The site on the Arm DNA-binding domain-containing protein from Alistipes poses a problem of mixed chemistry. Along a helical surface, isoleucine, valine and tyrosine side chains lie among polar glutamine, threonine and asparagine, while neighbouring strands and loops add arginine and lysine. A binder has to cover the nonpolar patches without stranding the polar groups between them.

Target sequence: MKRTTFSVVFFCKKTKLTKKGTAPIYARITTSGRSTEIYTQCRIEPEHWNQRLERCMLRDPVSTQINGILATYRTNILAAYG

Starting antibody Fv: VH: QVQLVQSGAEVKKPGSSVKVSCKASGGAIKLLRISWVRQAPGQGLEWMGWILSTVDMENYAQKFQGRVIITADESSNTAYMELNSLKSEDTAVYYCAKIGYKFASPGSGPIVFFLDIWGQGTMVTVSS VL: DIVLTQTPLSLPVSLGDQASISCRSSQSPNNIFAFNYLHWYLQKPGQSPKLLIYKTSNRASGVPDRFSGSGSGTDFTLKISRVEAEDLGVYFCSQPELPFISTFGAGTKLELK

Structure prediction before any mutation:
């Protein structure tokens, strides 16, 4: 019997890099083998994104706001699915 | 301390366009997330959209999608809101406002955000 | 979309009265873009709105302690323990939504009888 699984992963979609050097950040929500992707409406220069930590590594105000938005998404997604 | 000063009142005809300016002082516009909100006479507040020019991000309310263009000019330290195809129901005071924020935990907690600094407003009257 | 329903729309008072303004949110607990708190703004006559209360119950800088906010879930309240002349104006509740969207109630006009 396959157990119900749940995950949320934030990622920088580098294939959508703009000429200004930023790429969009998406949330991938996976439940029991089905996935959906939600655009977070955050963008970052990919060189400042850490995929293992799923966060922006710069400490400037824009980057810290992005990390706060991602933390909010994670909280809300876990509450909706947990 | 950031301050936002807006352009003066305008009278427009239906079908024309208006471009309201919002000049920042005490901070660089490229680092500010600027929201636009309007208020029709005797009515409530209606969010229109926001911009953060540092990362080429903007977001528009669905009601205004296709009619509103929000931009920022770093060299003049000014944000702009352009509303096209004006109708009489677009008569309102238009505000720019800085989005302020706090974190629930330092550096990595969920964000709390609000409109903390407002411009003085720009009356736009659309009449034939 | 979030709808904020404020009651009453007009609140006539005498100076020194206690005042209470309600805001009800239509948001769903399953809305991953929504927050479980809201803000209050005061627009005094002829002025821009100004932040009064953030995150349900926190007073903004310079806001007197006669203002208090409370609420949970979808029901929120702003109370003024003793109305002063400088408190007159229109009170808006506002609920944020990701990403940086602000939804407003229709407003409650606090005015002299």
């Amino acid at each position: 019997m396959k157990r119900t699984t749940f995950s949320v992963v934030f990622f920088c979609k580098k294939t959508k890099l703009t000429k200004k050097g930023t790429a969009p950040i998406y949330a991938r929500i996976t439940t029991s083998g089905r996935s959906t992707e939600i655009y977070t409406q955050c963008r970052i220069e990919p060189e400042h994104w850490n995929q293992r930590l799923e966060r922006c590594m710069l400490r400037d105000p824009v980057s810290t706001q992005i990390n706060g938005i991602l933390a909010t998404y994670r909280t809300n997604i876990l509450a909706a699915y947990g | 301390q950031v301050q936002l000063v807006q352009s003066g009142a305008e009278v427009k005809k239906p079908g024309s366009s208006v471009k309201v300016s919002c000049k920042a002082s005490g901070g660089a516009i490229k680092l500010l997330r600027i929201s636009w909100v309007r208020q029709a006479p005797g009515q409530g507040l209606e969010w229109m959209g926001w911009i953060l020019s540092t990362v080429d991000m903007e977001n528009y309310a669905q009601k205004f999608q296709g009619r509103v263009i929000i931009t920022a000019d770093e060299s003049s330290n000014t944000a702009y809101m352009e509303l096209n195809s004006l109708k009489s129901e677009d008569t309102a005071v238009y505000y720019c406002a800085k989005i302020g924020y706090k974190f629930a935990s330092p550096g990595s907690g969920p964000i709390v955000f609000f409109l903390d600094i407002w411009g003085q407003g720009t009356m736009v009257t659309v009449s034939s | 979309d979030i709808v904020l329903t404020q009651t009453p729309l007009s609140l006539p008072v005498s100076l020194g009265d206690q005042a209470s303004i309600s805001c009800r949110s239509s948001q769903s607990p399953n809305n991953i873009f929504a927050f479980n708190y809201l803000h209050w703004y005061l627009q005094k006559p002829g002025q821009s709105p100004k932040l009064l209360i953030y995150k349900t119950s926190n007073r903004a800088s310079g806001v007197p302690d006669r203002f208090s906010g409370s609420g949970s879930g979808t029901d929120f309240t702003l109370k003024i323990s003793r109305v002063e002349a400088e408190d007159l104006g229109v009170y808006f509740c506002s609920q944020p939504e990701l990403p940086f969207i602000s939804t407003f109630g229709a407003g409650t006009k606090l005015e002299l009888k």

Heavy-chain residues carry the prefix H:, light-chain residues L:, and target residues none; numbering runs sequentially along each chain. All structures and effects here are computed, and none has been measured in a laboratory. Each variant is compared with the working design, the best so far.

## Variant 1: H:V55L

H:V55L, in CDR-H2, is predicted to be neutral. The valine only grazes T22, R43 and V62, whereas the longer leucine rests against V62. Meanwhile H:N59 loses its hydrogen bond to Q41, so the changes may offset each other. Valine stays.

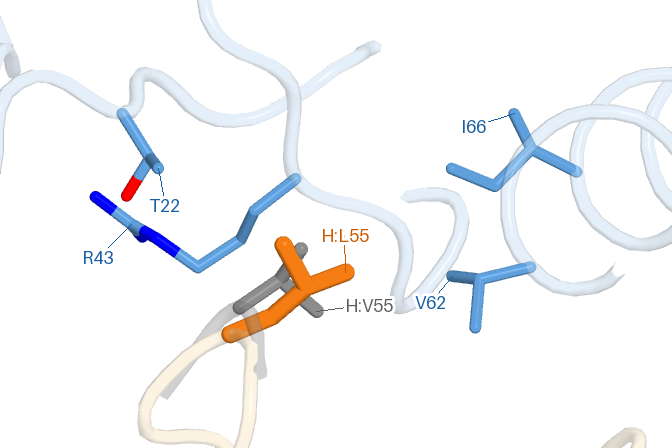
H:V55L near T22, R43 and V62, with the old side chain in gray, the new one in orange and target residues in blue. Each close-up shows one of several predicted models, with close polar atoms joined by dashes; a bond that most other predictions lack is treated as absent in the text.

## Variant 2: H:I111L

H:I111L, in CDR-H3, is expected to reduce affinity sharply. The isoleucine lies against Q65, G68 and I69, and its backbone forms hydrogen bonds with G68 and T72. With leucine, no reliable bound arrangement emerges. Moving the side-chain branch may disturb a close fit to the helix in this design, though there are no new contacts to confirm it. Isoleucine is retained.

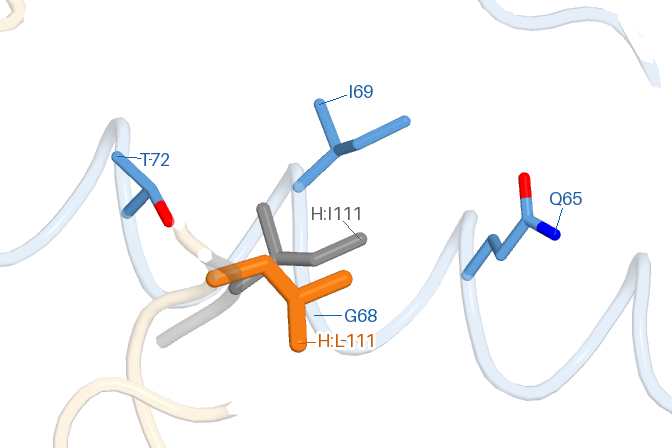
H:I111L with Q65, G68, I69 and T72.

## Variant 3: H:M57H

The CDR-H2 replacement H:M57H leaves predicted affinity about the same. Methionine touches C42 and R43; histidine keeps R43, reaches Q41 and hydrogen-bonds to Y39. Elsewhere, H:F113 and L:F35 gain contact with I69, but backbone hydrogen bonds to G68 and N76 disappear. This looks like an even exchange, and methionine stays.

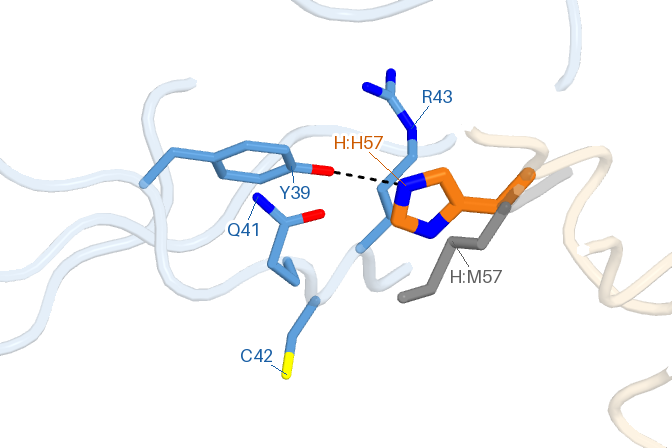
H:M57H beside Y39, Q41, C42 and R43.

## Variant 4: H:F103R

H:F103R brings a large predicted loss. This CDR-H3 phenylalanine covers T64 and G68, where the absence of a glycine side chain leaves room for a flat ring. The arginine variant cannot be placed on the target with confidence. A charge may be poorly accommodated over this uncharged patch, and the replacement is dropped.

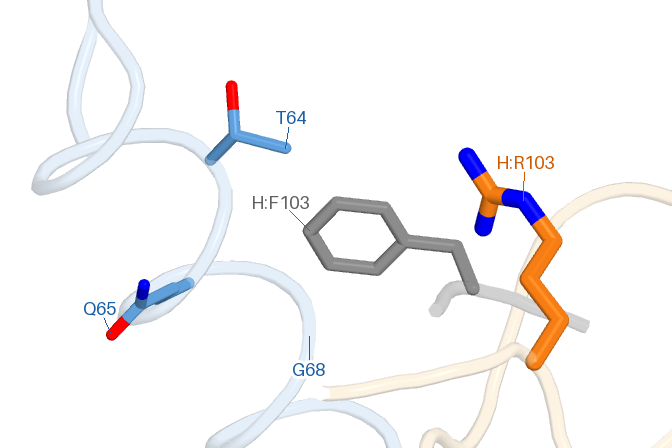
H:F103R with T64, Q65 and G68.

## Variant 5: L:P99V

In CDR-L3, L:P99V is predicted to be neutral. Proline contacts Q41, while valine sits against I69 and Y73, suitable partners for a small hydrocarbon. However, neighbouring L:L98 gives up T72 and Y73, and the hydrogen bond from H:N59 to Q41 goes. Coverage seems mainly to be redistributed, and proline remains.

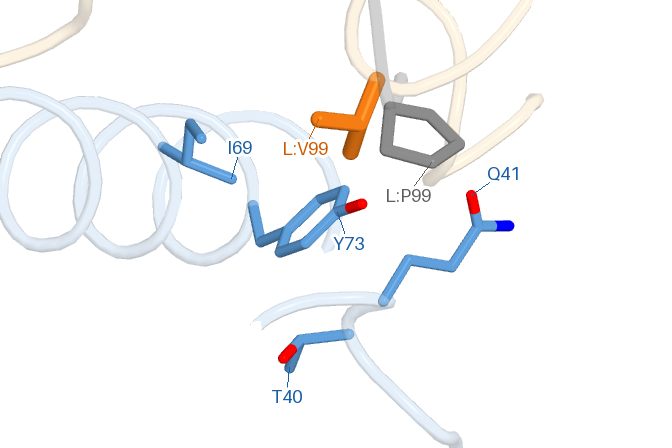
L:P99V among T40, Q41, I69 and Y73.

## Variant 6: H:F113L

H:F113L is expected to enhance affinity. The CDR-H3 phenylalanine has no consistent partner on the target, but leucine settles against Q65 and I69. A smaller, more flexible side chain probably fits this part of the helix better than a rigid ring. H:L31 also gains V62 and H:V55 gains R43, while H:F103 leaves T64 and G68, so that ring's contacts appear dispensable. H:F113L enters the working design.

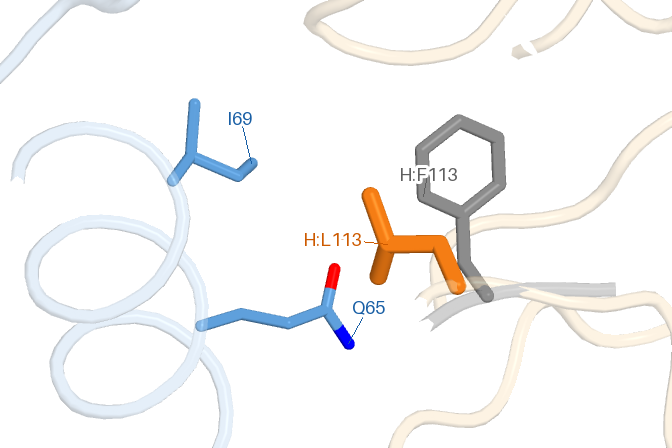
H:F113L next to Q65 and I69.

## Variant 7: L:L98G

No appreciable change in affinity is predicted for L:L98G. In the current working design this CDR-L3 leucine only brushes Q41, and glycine does likewise. With so little contact at stake, removing the side chain apparently costs little. Leucine is kept.

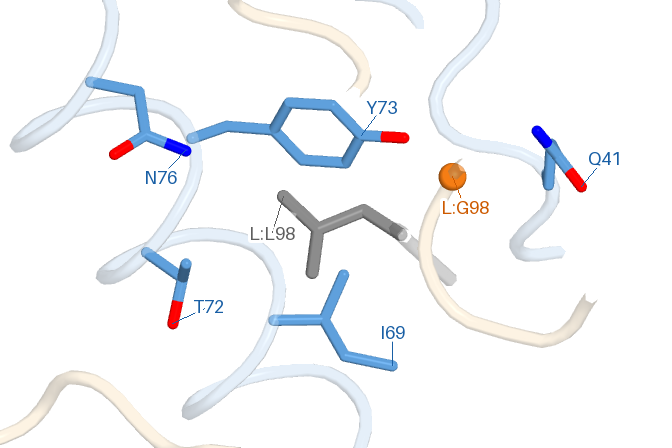
L:L98G with Q41, I69, T72, Y73 and N76.

## Variant 8: L:I32L

L:I32L, in CDR-L1, gives a predicted gain. Both isomers contact the nonpolar pair I38 and I77, but leucine also makes a backbone hydrogen bond to N76, which the isoleucine made in the starting design and has since lost. L:F33 gains its own backbone bond to N76 and shifts from I38 to T72, while L:A34 releases N76 and L:F35 releases T72. The different branching plausibly lets the loop seat better around the asparagine. The working design now carries H:F113L/L:I32L.

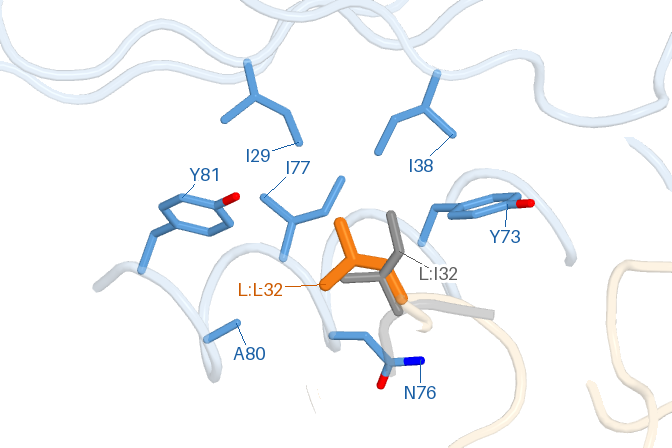
L:I32L with I38, Y73, N76 and I77 among the surrounding target residues.

## Variant 9: H:V55F

H:V55F is predicted to be neutral. Valine now touches R43, and the larger phenylalanine extends that contact to T22 and V62. H:S53, though, loses its backbone hydrogen bond to K20. As with leucine here, added bulk finds more surface without an evident net benefit, so valine stays.

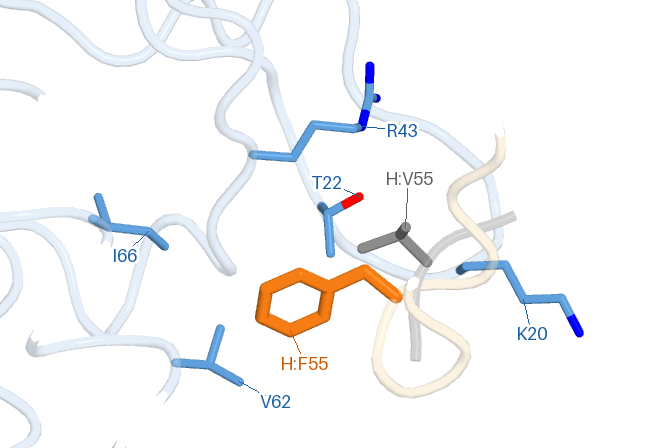
H:V55F near K20, T22, R43 and V62.

## Variant 10: L:P99S

L:P99S is predicted to be deleterious. By now the proline contacts Q41, I69 and Y73, and serine retains only Q41. Several contacts shift elsewhere, including the loss of H:L113 against Q65. Since valine was tolerated earlier and reached I69 and Y73, nonpolar coverage of that pair probably matters more than the proline ring itself. Serine is not adopted.

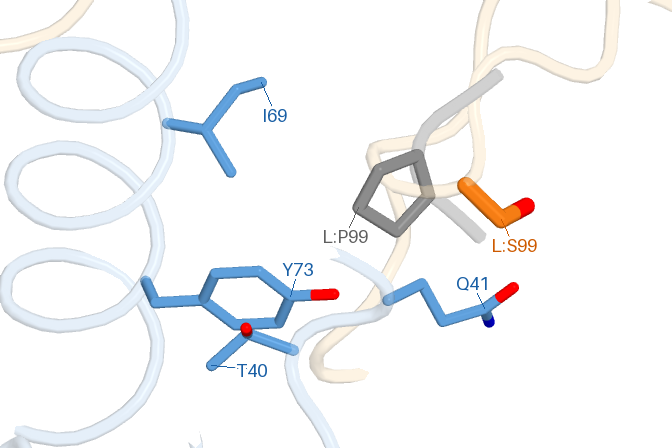
L:P99S with T40, Q41, I69 and Y73.

## Variant 11: H:D56E

Affinity is expected to hold steady with H:D56E in CDR-H2. Aspartate lies against K20; the longer glutamate keeps that contact and adds a hydrogen bond to T18. A bond on a target loop may be worth little where water can compete, and L:F33 loses its backbone bond to N76 at the same time. Aspartate remains.

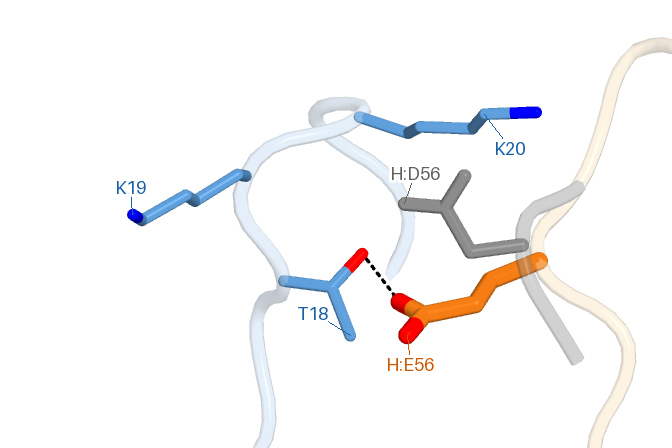
H:D56E beside T18, K19 and K20.

## Variant 12: H:R33I

A predicted loss follows H:R33I in CDR-H1. Arginine hydrogen-bonds to Q65, whereas the shorter isoleucine has no side-chain donor and scarcely reaches it. New hydrogen bonds from H:V55 to T22 and H:N59 to Q41 do not make up the difference. This suggests that Q65 needs a polar partner, and arginine is retained.

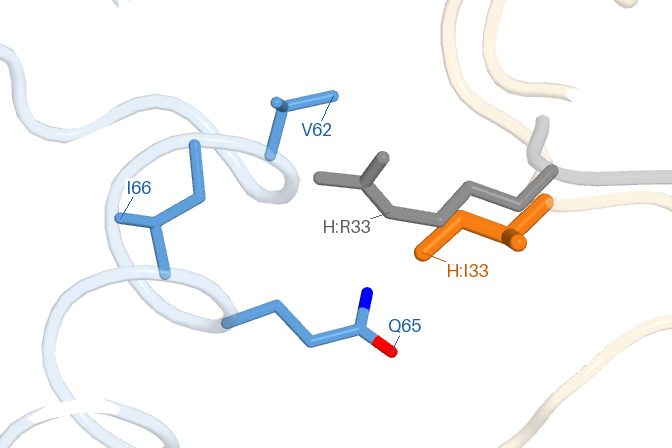
H:R33I with V62, Q65 and I66.

## Variant 13: L:F33E

L:F33E, in CDR-L1, is predicted to be neutral. Phenylalanine contacts I69, T72 and Y73 and binds N76 through its backbone, while glutamate merely skims Y73 and N76. CDR-H2 picks up I44, V62 and C42, but other contacts vanish, including H:L113 against I69. The contacts do not explain why so much can be given up. Phenylalanine stays.

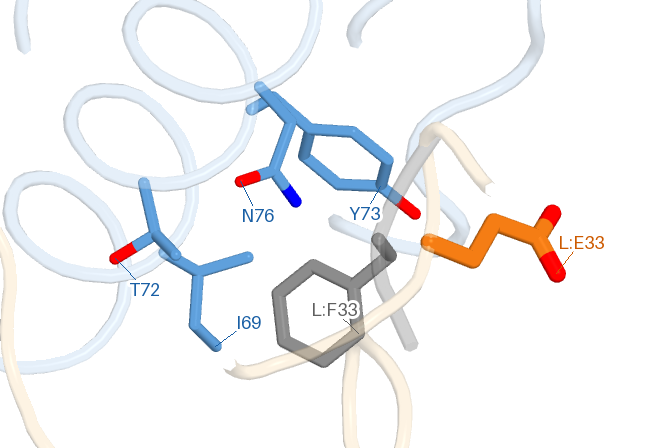
L:F33E near I69, T72, Y73 and N76.

## Variant 14: H:L113Y

H:L113Y is expected to reduce affinity greatly. Leucine's contacts with Q65 and I69 disappear, and tyrosine finds no lasting replacement for them. H:S53 also lets go of K20, H:V55 of R43 and L:F100 of Q41. Together with the original phenylalanine, this suggests that an aromatic ring fits poorly here. The working design keeps leucine.

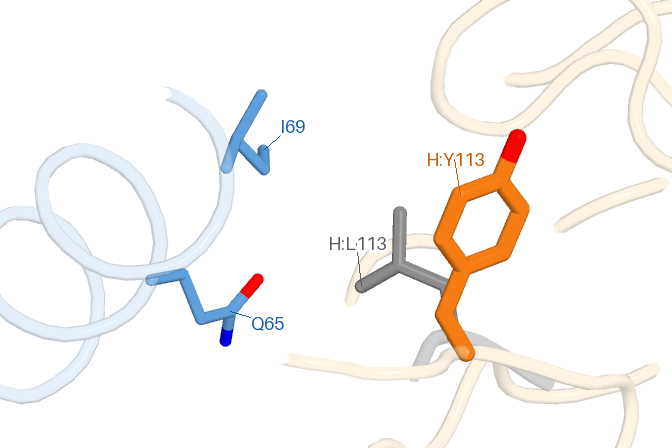
H:L113Y with Q65 and I69.

## Variant 15: H:I111L

Applied to the current working design, H:I111L is predicted to be neutral. Leucine preserves the contacts with Q65 and G68 and the backbone hydrogen bond to T72, but loses I69; CDR-H2 gains contact with V62 and I44. The same replacement caused a large predicted loss in variant 2. The intervening changes, perhaps the nearby H:L113 in particular, may make the interface more forgiving. Isoleucine stays.

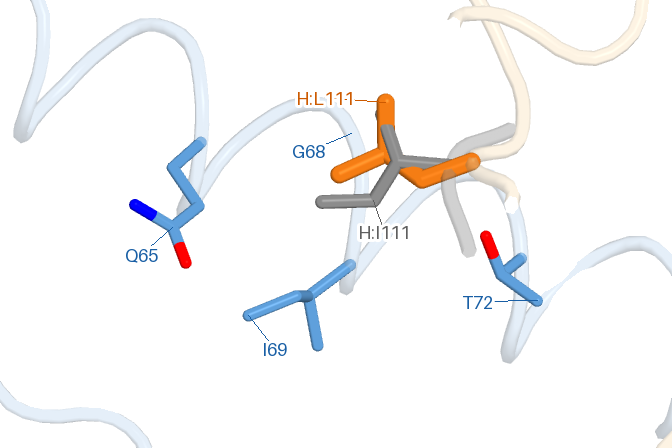
H:I111L alongside Q65, G68, I69 and T72.

## Variant 16: H:D56G

H:D56G has essentially no predicted effect. Aspartate's contact with K20 fades to a glancing approach to K20 and R43, and H:V55 gains a backbone hydrogen bond to T22. With both glutamate and glycine tolerated, a negative charge seems optional here despite the adjacent lysine. The replacement is not carried forward.

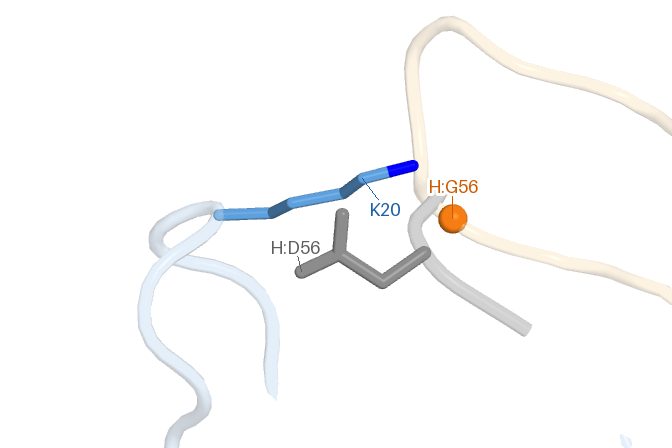
H:D56G near K20, with the old binder laid onto the new pose.

## Variant 17: H:L113G

H:L113G is predicted to be strongly deleterious. Without a side chain, the position no longer holds Q65 or I69, and added CDR-H2 contacts with V62 and C42 do not compensate. Glycine probably leaves a gap and may loosen CDR-H3, so being smaller than a ring is not enough. Leucine is retained.

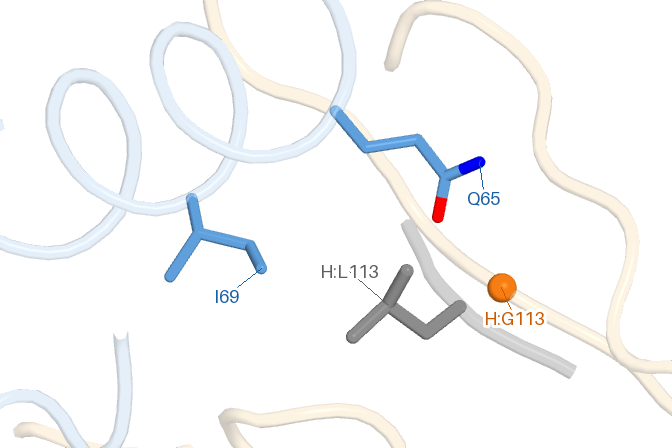
H:L113G with Q65 and I69.

## Variant 18: H:L113Q

With H:L113Q, predicted affinity is about unchanged. Glutamine keeps the contact with I69 but not Q65, and H:L31 gains D60. It is polar, yet close to leucine in size. Set against phenylalanine, tyrosine and glycine, this suggests that size and flexibility matter more here than strict hydrophobicity. Leucine stays.

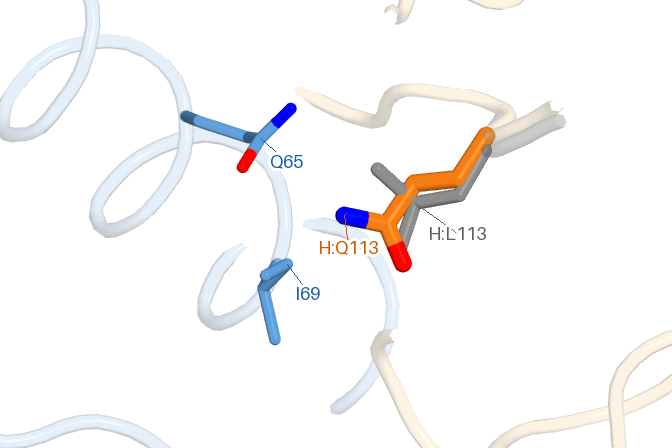
H:L113Q beside Q65 and I69.

## The resulting design

The best design overall is H:F113L/L:I32L. It shows a large predicted gain over the starting antibody, and its interface is modelled with confidence.

Final sequence: VH: QVQLVQSGAEVKKPGSSVKVSCKASGGAIKLLRISWVRQAPGQGLEWMGWILSTVDMENYAQKFQGRVIITADESSNTAYMELNSLKSEDTAVYYCAKIGYKFASPGSGPIVLFLDIWGQGTMVTVSS VL: DIVLTQTPLSLPVSLGDQASISCRSSQSPNNLFAFNYLHWYLQKPGQSPKLLIYKTSNRASGVPDRFSGSGSGTDFTLKISRVEAEDLGVYFCSQPELPFISTFGAGTKLELK

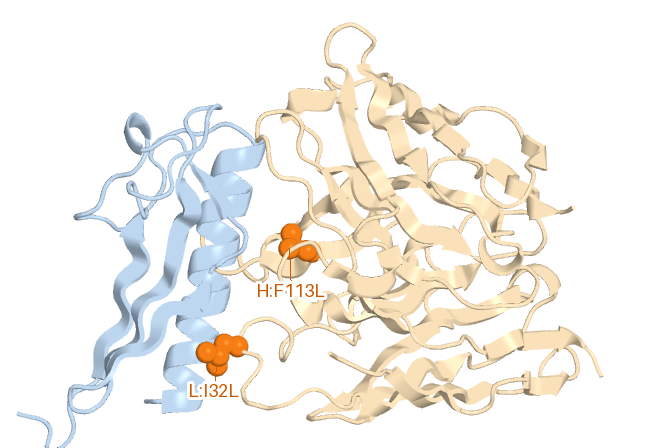
The whole final complex, with the target in pale blue, the binder in pale orange and the side chains that differ from the start as orange spheres.

## What this target wants

The predictions favor close coverage of the helical surface from Q65 to I77, with I69 at its centre. H:113 is best served by a medium-sized, flexible side chain, leucine or glutamine. Beside it, isoleucine at H:111 is the safer choice, since leucine is tolerated in only one of the two backgrounds. L:99 suits a compact nonpolar residue, proline or valine, against I69 and Y73. Leucine is preferred at L:32, where it covers I38 and I77 while the loop backbone bonds to N76. Arginine at H:33 supplies a hydrogen bond to Q65 that appears worth preserving.

The predictions disfavor aromatic rings or glycine at H:113, serine at L:99, isoleucine at H:33 and, at least in the starting design, arginine at H:103. H:55, H:56, H:57, L:33 and L:98 accept the replacements tried, but extra contacts from CDR-H2 to the target's loops and strands bring no predicted gain on their own. The favored changes are modest adjustments of side-chain shape against the helix.